Edits to a minibinder against a bacterial DUF1843 domain-containing protein

The target was a bacterial DUF1843 domain-containing protein, with the sequence: METSELAKILVALGCPSEKSSEMAAQLDKRAKQLAEQKSRAYDEALQHLLQLMKQGWAAQDRSQ

The starting minibinder was: QQQLQQLLQGLSEEEQIAVLKQRLEEMFREFERRMPKRYRRRVRRLKRNFQRVINNQVDDAGTYFLLLLYAEPILQNMLAQAEHDNQ

Predicted starting complex, target first:
Amino acid sequence: METSELAKILVALGCPSEKSSEMAAQLDKRAKQLAEQKSRAYDEALQHLLQLMKQGWAAQDRSQ
Amino acid sequence: QQQLQQLLQGLSEEEQIAVLKQRLEEMFREFERRMPKRYRRRVRRLKRNFQRVINNQVDDAGTYFLLLLYAEPILQNMLAQAEHDNQ
Repeated sequence: METSELAKILVALGCPSEKSSEMAAQLDKRAKQLAEQKSRAYDEALQHLLQLMKQGWAAQDRSQ
Repeated sequence: QQQLQQLLQGLSEEEQIAVLKQRLEEMFREFERRMPKRYRRRVRRLKRNFQRVINNQVDDAGTYFLLLLYAEPILQNMLAQAEHDNQ
């Protein structure tokens, strides 16, 4: 997934826009590492990490 | 971030997780103390959510580190909003 698309997803999850590109790069890097370590597709590893981040933020998300 | 990564170098994965756990506790404690009283419950709830996710679904230091990096800017943004609301 393009880093710019990841940054938009992170902003939607509550990441400040000025930090979103840096966080997207870290997320992309970790997804690649995790996919290699677990012998899984990048998309599967990325979806796993995004779900963890969404679950961690869930209490804030409810206050929309 | 680089400072934390340097601290983790040379540690076993279990030692890295212990350091990251202590760092997460310290970060949330600091932000809870700085928040206006009405926001402190939100900070504690966010901490519980991250701790639940980490304890149940995270078994490696790298993913733990990613989640720590993710939580900090969110807390900083929440604090900035809380301070603006108090003006």

Nothing was measured in the lab: both the structures and the effect of each edit were computational predictions.

Variant 1. Binding after F50A and D59R was predicted to be far weaker than for the starting design. The binder's F50, in helix 3, had rested against target G56, while its loop residue D59 had only grazed target K38. The variant could not be placed reliably on the target. Alanine may have left a gap over the glycine, and arginine may have repelled the lysine, but the two effects could not be separated. The starting design remained the parent sequence.

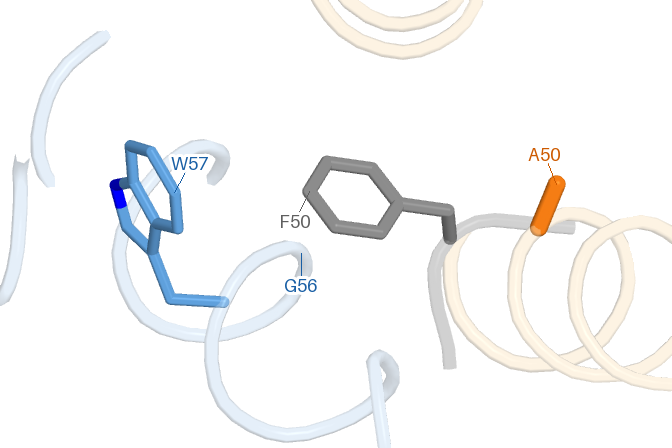
F50A near target G56 and W57, with the old side chain in gray, the new one in orange and the target's residues in blue. These views use one predicted model apiece and draw its polar contacts as dashes; the text follows the consensus of the predictions, so the two can differ.

Variant 2. Introducing Y64T and Q76E into helix 4 increased the binder's predicted affinity. Position 64 made no lasting contact as either tyrosine or threonine. Q76 had made none either, but E76 formed a salt bridge with target K19. Binder T63 also gained packing against target L49, and binder L66 against target M53. The new charge pair seemed the likelier cause, although neither edit was tested alone. Both were carried into the parent sequence.

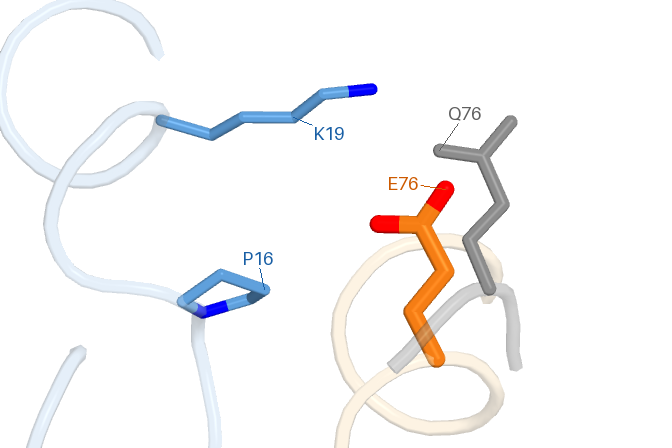
Q76E, shown with target P16 and K19.

Variant 3. Engineered into the parent sequence, P73E greatly tightened modelled binding. The proline, in helix 4, had lain against target P16, whereas the glutamate lay along target C15 and K19. Binder N77 gained a hydrogen bond to the backbone of target G14, and binder L66 exchanged its contact with target M53 for one with M23. Removing a proline may have relaxed the helix, and a negative charge probably suited the neighborhood of the lysine, although E73 formed no salt bridge. The edit joined the parent sequence.

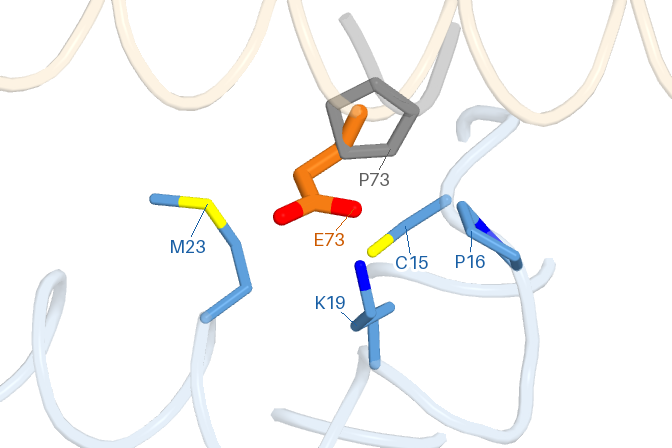
P73E among target C15, P16, K19 and M23.

Variant 4. With L67E and Y70R, the binder was predicted to hold the target far less tightly. In helix 4, L67 had packed against target L52 and M53, while Y70 had touched target M23 and M53 and hydrogen-bonded to the backbone of target L13. No dependable arrangement of the complex emerged. Placing two charges against such a nonpolar surface probably cost too much in lost hydration, though the share of each was unknown. Neither edit was kept.

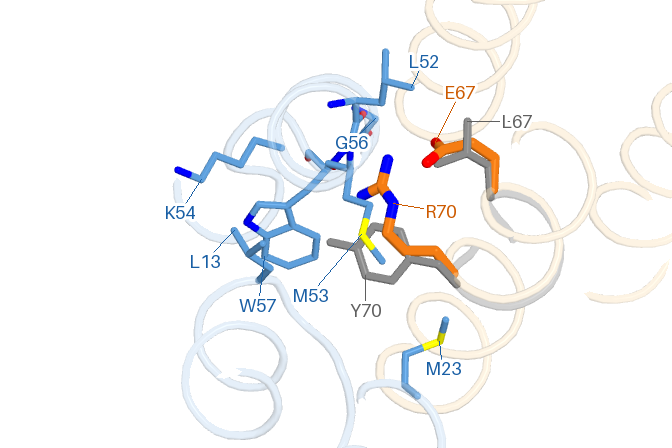
L67E and Y70R overlaid on the parent's pose, with target residues including L13, M23, L52 and M53.

Variant 5. Computed binding after Y70G was far weaker. Glycine gave up the tyrosine's packing against target M23 and M53 and its hydrogen bond to target L13, making only a hydrogen bond from its own backbone to target W57. Binder E73 also left target C15 and came close to the like charge of target E22. The ring had presumably filled the space between the methionines and helped to seat helix 4. The parent sequence kept its tyrosine.

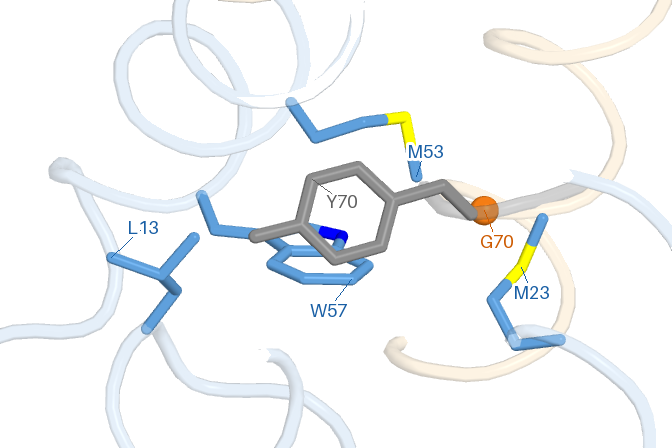
Y70G, with target L13, M23, M53 and W57.

Variant 6. Introducing I74K into helix 4 sharply decreased predicted affinity. The isoleucine had leaned on target W57. Lysine retained that contact, reached target G14 and hydrogen-bonded to the backbone of target L13, but binder Y70 lost its own bond to that backbone, and binder E73 came away from target C15. The lysine may have competed with the tyrosine while bringing charge into a site better suited to a hydrocarbon. The edit was discarded.

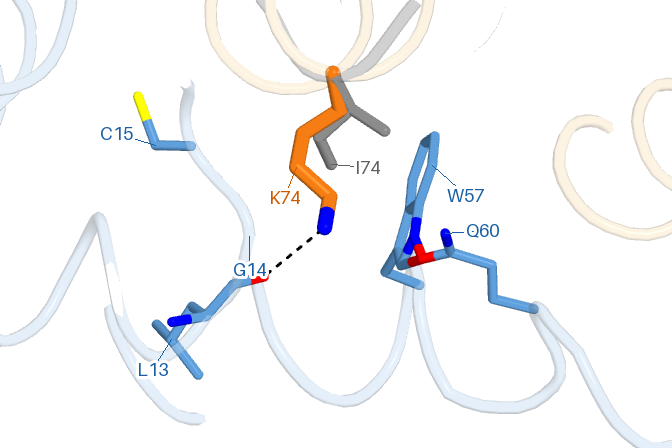
I74K beside target L13, G14, C15 and W57.

Variant 7. Made in the parent sequence, Y70F greatly loosened modelled binding. Phenylalanine packed against target L13 and M53, but without a hydroxyl it could not bond to the L13 backbone, and the contact with target M23 went too. Binder L46, N49 and L66 each lost an interaction as well. So large a penalty for one oxygen suggested that the hydrogen bond held the ring in position, and that aromatic bulk alone was insufficient. Y70 stayed.

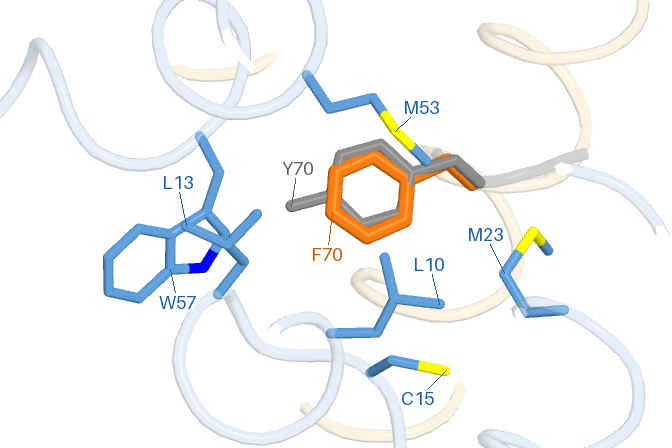
Y70F, surrounded by target residues including L10, L13, M23 and M53.

Variant 8. With Q57W and Y70M, the binder appeared in the prediction to bind far less tightly. In helix 3, the new tryptophan kept the glutamine's packing against target L52 but not its hydrogen bond to target Q55. Methionine at position 70 touched target M53 and W57, giving up target M23 and the bond to target L13. Each edit thus removed a hydrogen bond, and either could have contributed. The parent sequence was unchanged.

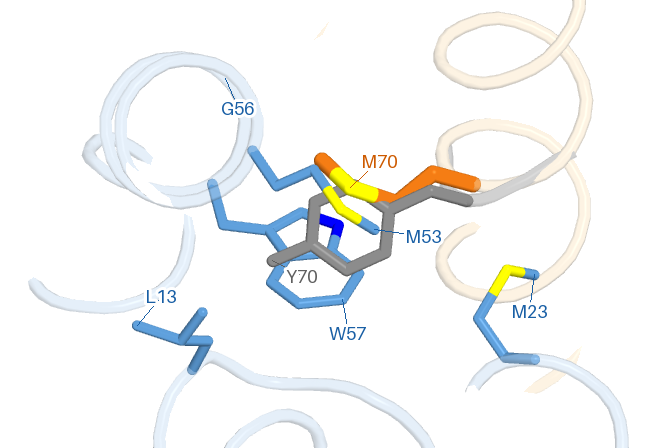
Y70M, with target L13, M23, M53 and W57.

Variant 9. Binding after A18R was expected to be about the same. This position lay in the binder's helix 2, and neither alanine nor arginine made a persistent contact with the target, which probably explained the indifference to size and charge. The edit was not carried forward.

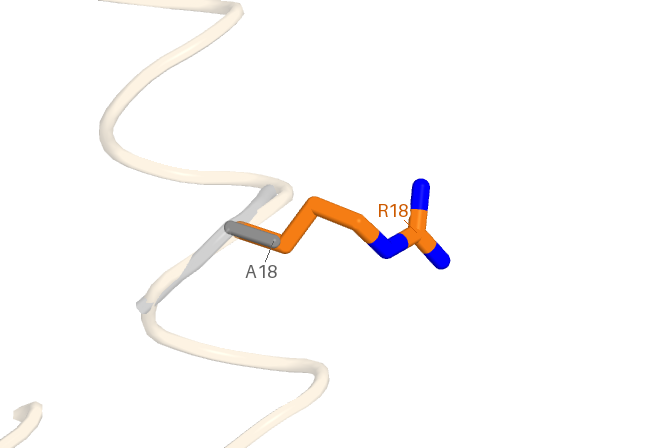
A18R, with no target residue near enough to be drawn.

Variant 10. Introducing N49H into helix 3 decreased the binder's computed affinity. The asparagine had both touched target G56 and hydrogen-bonded to its backbone. Histidine spread over target G56, A58 and A59, and binder L46 also reached target A59, but the hydrogen bond was gone. The extra packing against small residues apparently did not repay that loss, and N49 was retained.

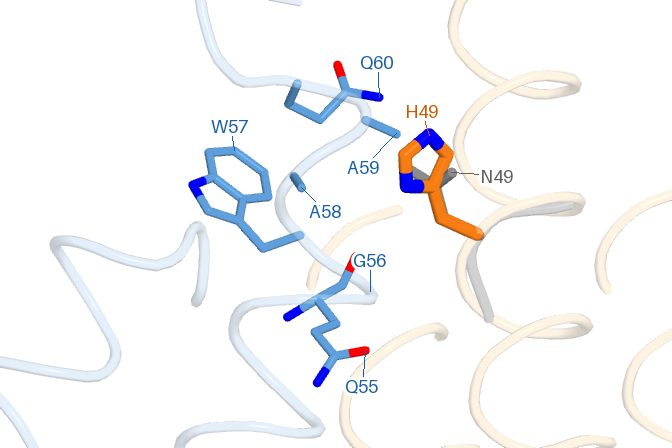
N49H alongside the target stretch from Q55 to Q60.

Variant 11. Engineered together into the parent sequence, L66I and N77D greatly loosened predicted binding. In helix 4, L66 had nestled among target M23, Q26, L27, R30 and L49, whereas isoleucine reached only Q26 and R30. Further along that helix, D77 stayed against target P16 but lacked the asparagine's hydrogen bond to target G14. Isoleucine branches closer to the backbone than leucine and plausibly fitted the pocket less well, although the aspartate's charge could also have mattered. Both edits were dropped.

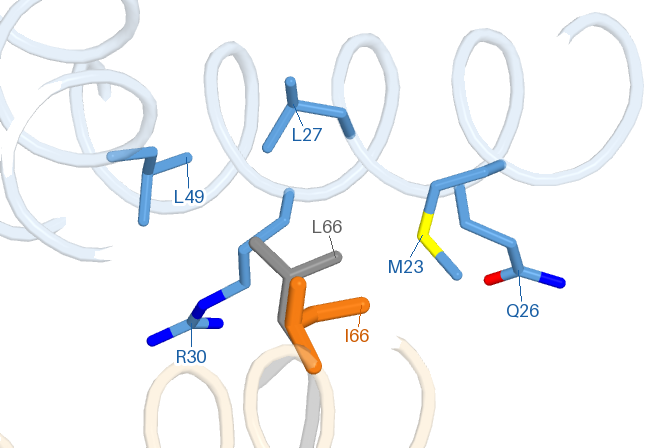
L66I among target M23, Q26, L27, R30 and L49.

Variant 12. With F50Q, the binder was modelled as binding far less tightly. Glutamine still touched target G56, as phenylalanine had, and added target W57. Some packing appeared elsewhere, but binder N49 lost its hydrogen bond to target G56, binder L46 left target Q60, and binder L66 left target M23. A glycine exposes a flat patch on a helix, which an aromatic ring probably covered better than a flexible, polar side chain. That reading also fitted the earlier variant containing F50A. The parent sequence kept F50.

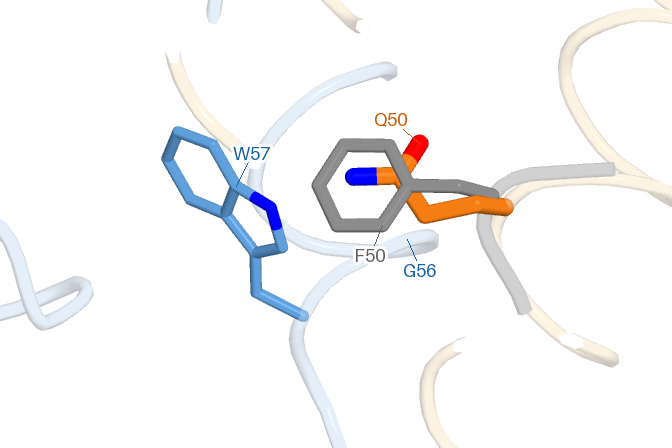
F50Q next to target G56 and W57.

Variant 13. Predicted binding after D59E was about the same. In the parent sequence, this loop aspartate formed a salt bridge with target K38, and glutamate preserved it, although binder L46 slipped off target Q60. The loop and the flexible lysine could presumably accommodate the longer acid. The edit was not adopted.

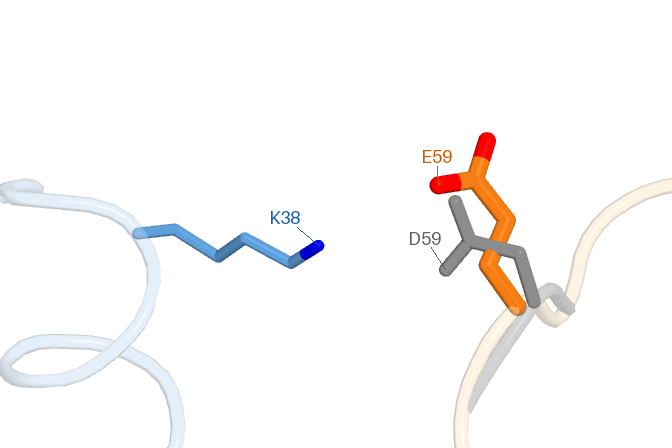
D59E and target K38.

Variant 14. Introducing D60Q and E73K greatly decreased the binder's expected affinity. Its loop residue D60 had formed a salt bridge with target R30, and E73 had lain against target C15 and K19. The resulting complex was too uncertain for new contacts to be read. One edit removed the arginine's charge partner and the other put a positive charge near the target's lysine, so either or both may have spoiled the electrostatic match. Neither was kept.

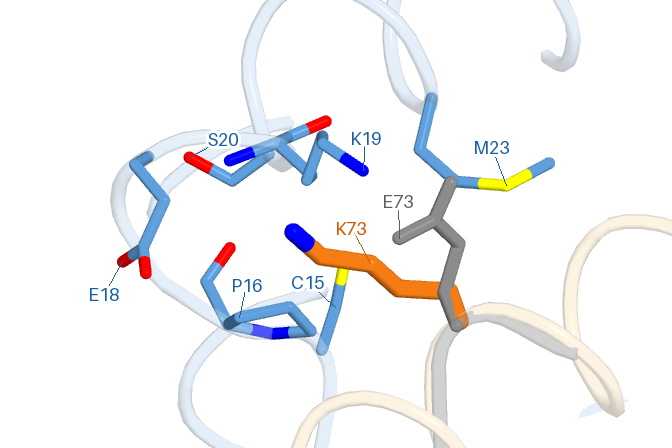
E73K superimposed on the parent's pose, with target residues including C15, P16, E18 and K19.

Variant 15. Built into the parent sequence, Q57V and D60S loosened computed binding by a wide margin. Binder Q57 had packed against target L52 and hydrogen-bonded to target Q55, and binder D60 had paired with target R30. Again, no trustworthy binding geometry was found. Valine has no side-chain hydrogen bonding and serine no charge, so the loss of these polar links was a reasonable explanation, though neither position was ever edited alone. The parent sequence stood.

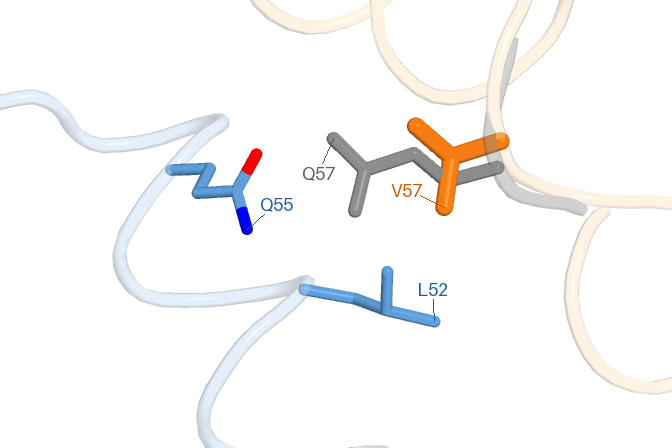
Q57V laid onto the parent's pose, with target L52 and Q55.

Variant 16. With N77S, the binder was predicted to hold the target about as tightly. Serine kept the contact from helix 4 to target P16 but lost the hydrogen bond to target G14, and binder E73 no longer touched target C15. Neither interaction therefore seemed essential, which suggested that the benefit of P73E had come more from its charge or from removing the proline. The edit was not taken up.

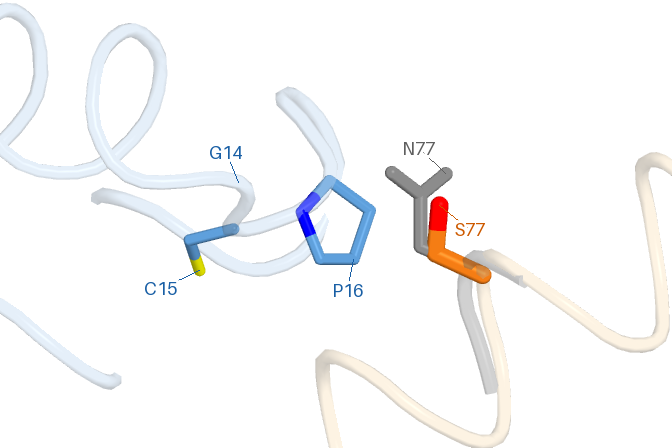
N77S beside target G14, C15 and P16.

The best design overall was variant 3, which carried Y64T, Q76E and P73E. It was predicted to bind far better than the starting design, with a confidently modelled interface.

Its sequence was: QQQLQQLLQGLSEEEQIAVLKQRLEEMFREFERRMPKRYRRRVRRLKRNFQRVINNQVDDAGTTFLLLLYAEEILENMLAQAEHDNQ

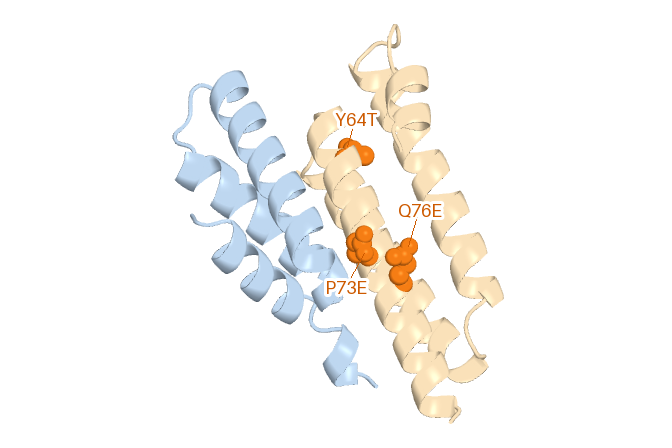
The whole final complex, with the target in pale blue, the binder in pale orange and the side chains that differ from the start as orange spheres.

The predictions favored a binder that laid a nonpolar face of helix 4 against the target. The clearest requirement was tyrosine at position 70, with its ring against target M23 and M53 and its hydroxyl available to the backbone of target L13. Isoleucine at 74 suited target W57 far better than lysine did. Leucines at 66 and 67 covered the surface around target L27, L49 and L52, although they were changed only in paired edits. In helix 3, the predictions favored phenylalanine at 50 over target G56 and asparagine at 49 bonded to that glycine's backbone.

Around this core, they favored acids facing the target's basic residues: E73 and probably E76 near target K19, either aspartate or glutamate at 59 for target K38, and probably D60 for target R30. Binder Q57 likely helped through its hydrogen bond to target Q55. Position 18 tolerated arginine, and position 77 tolerated serine. The changes to avoid, on these predictions, were charged or polar replacements for the nonpolar core residues, positive charges beside the target's lysines, and any trade of the hydrogen bonds made by binder Y70 and N49 for packing alone.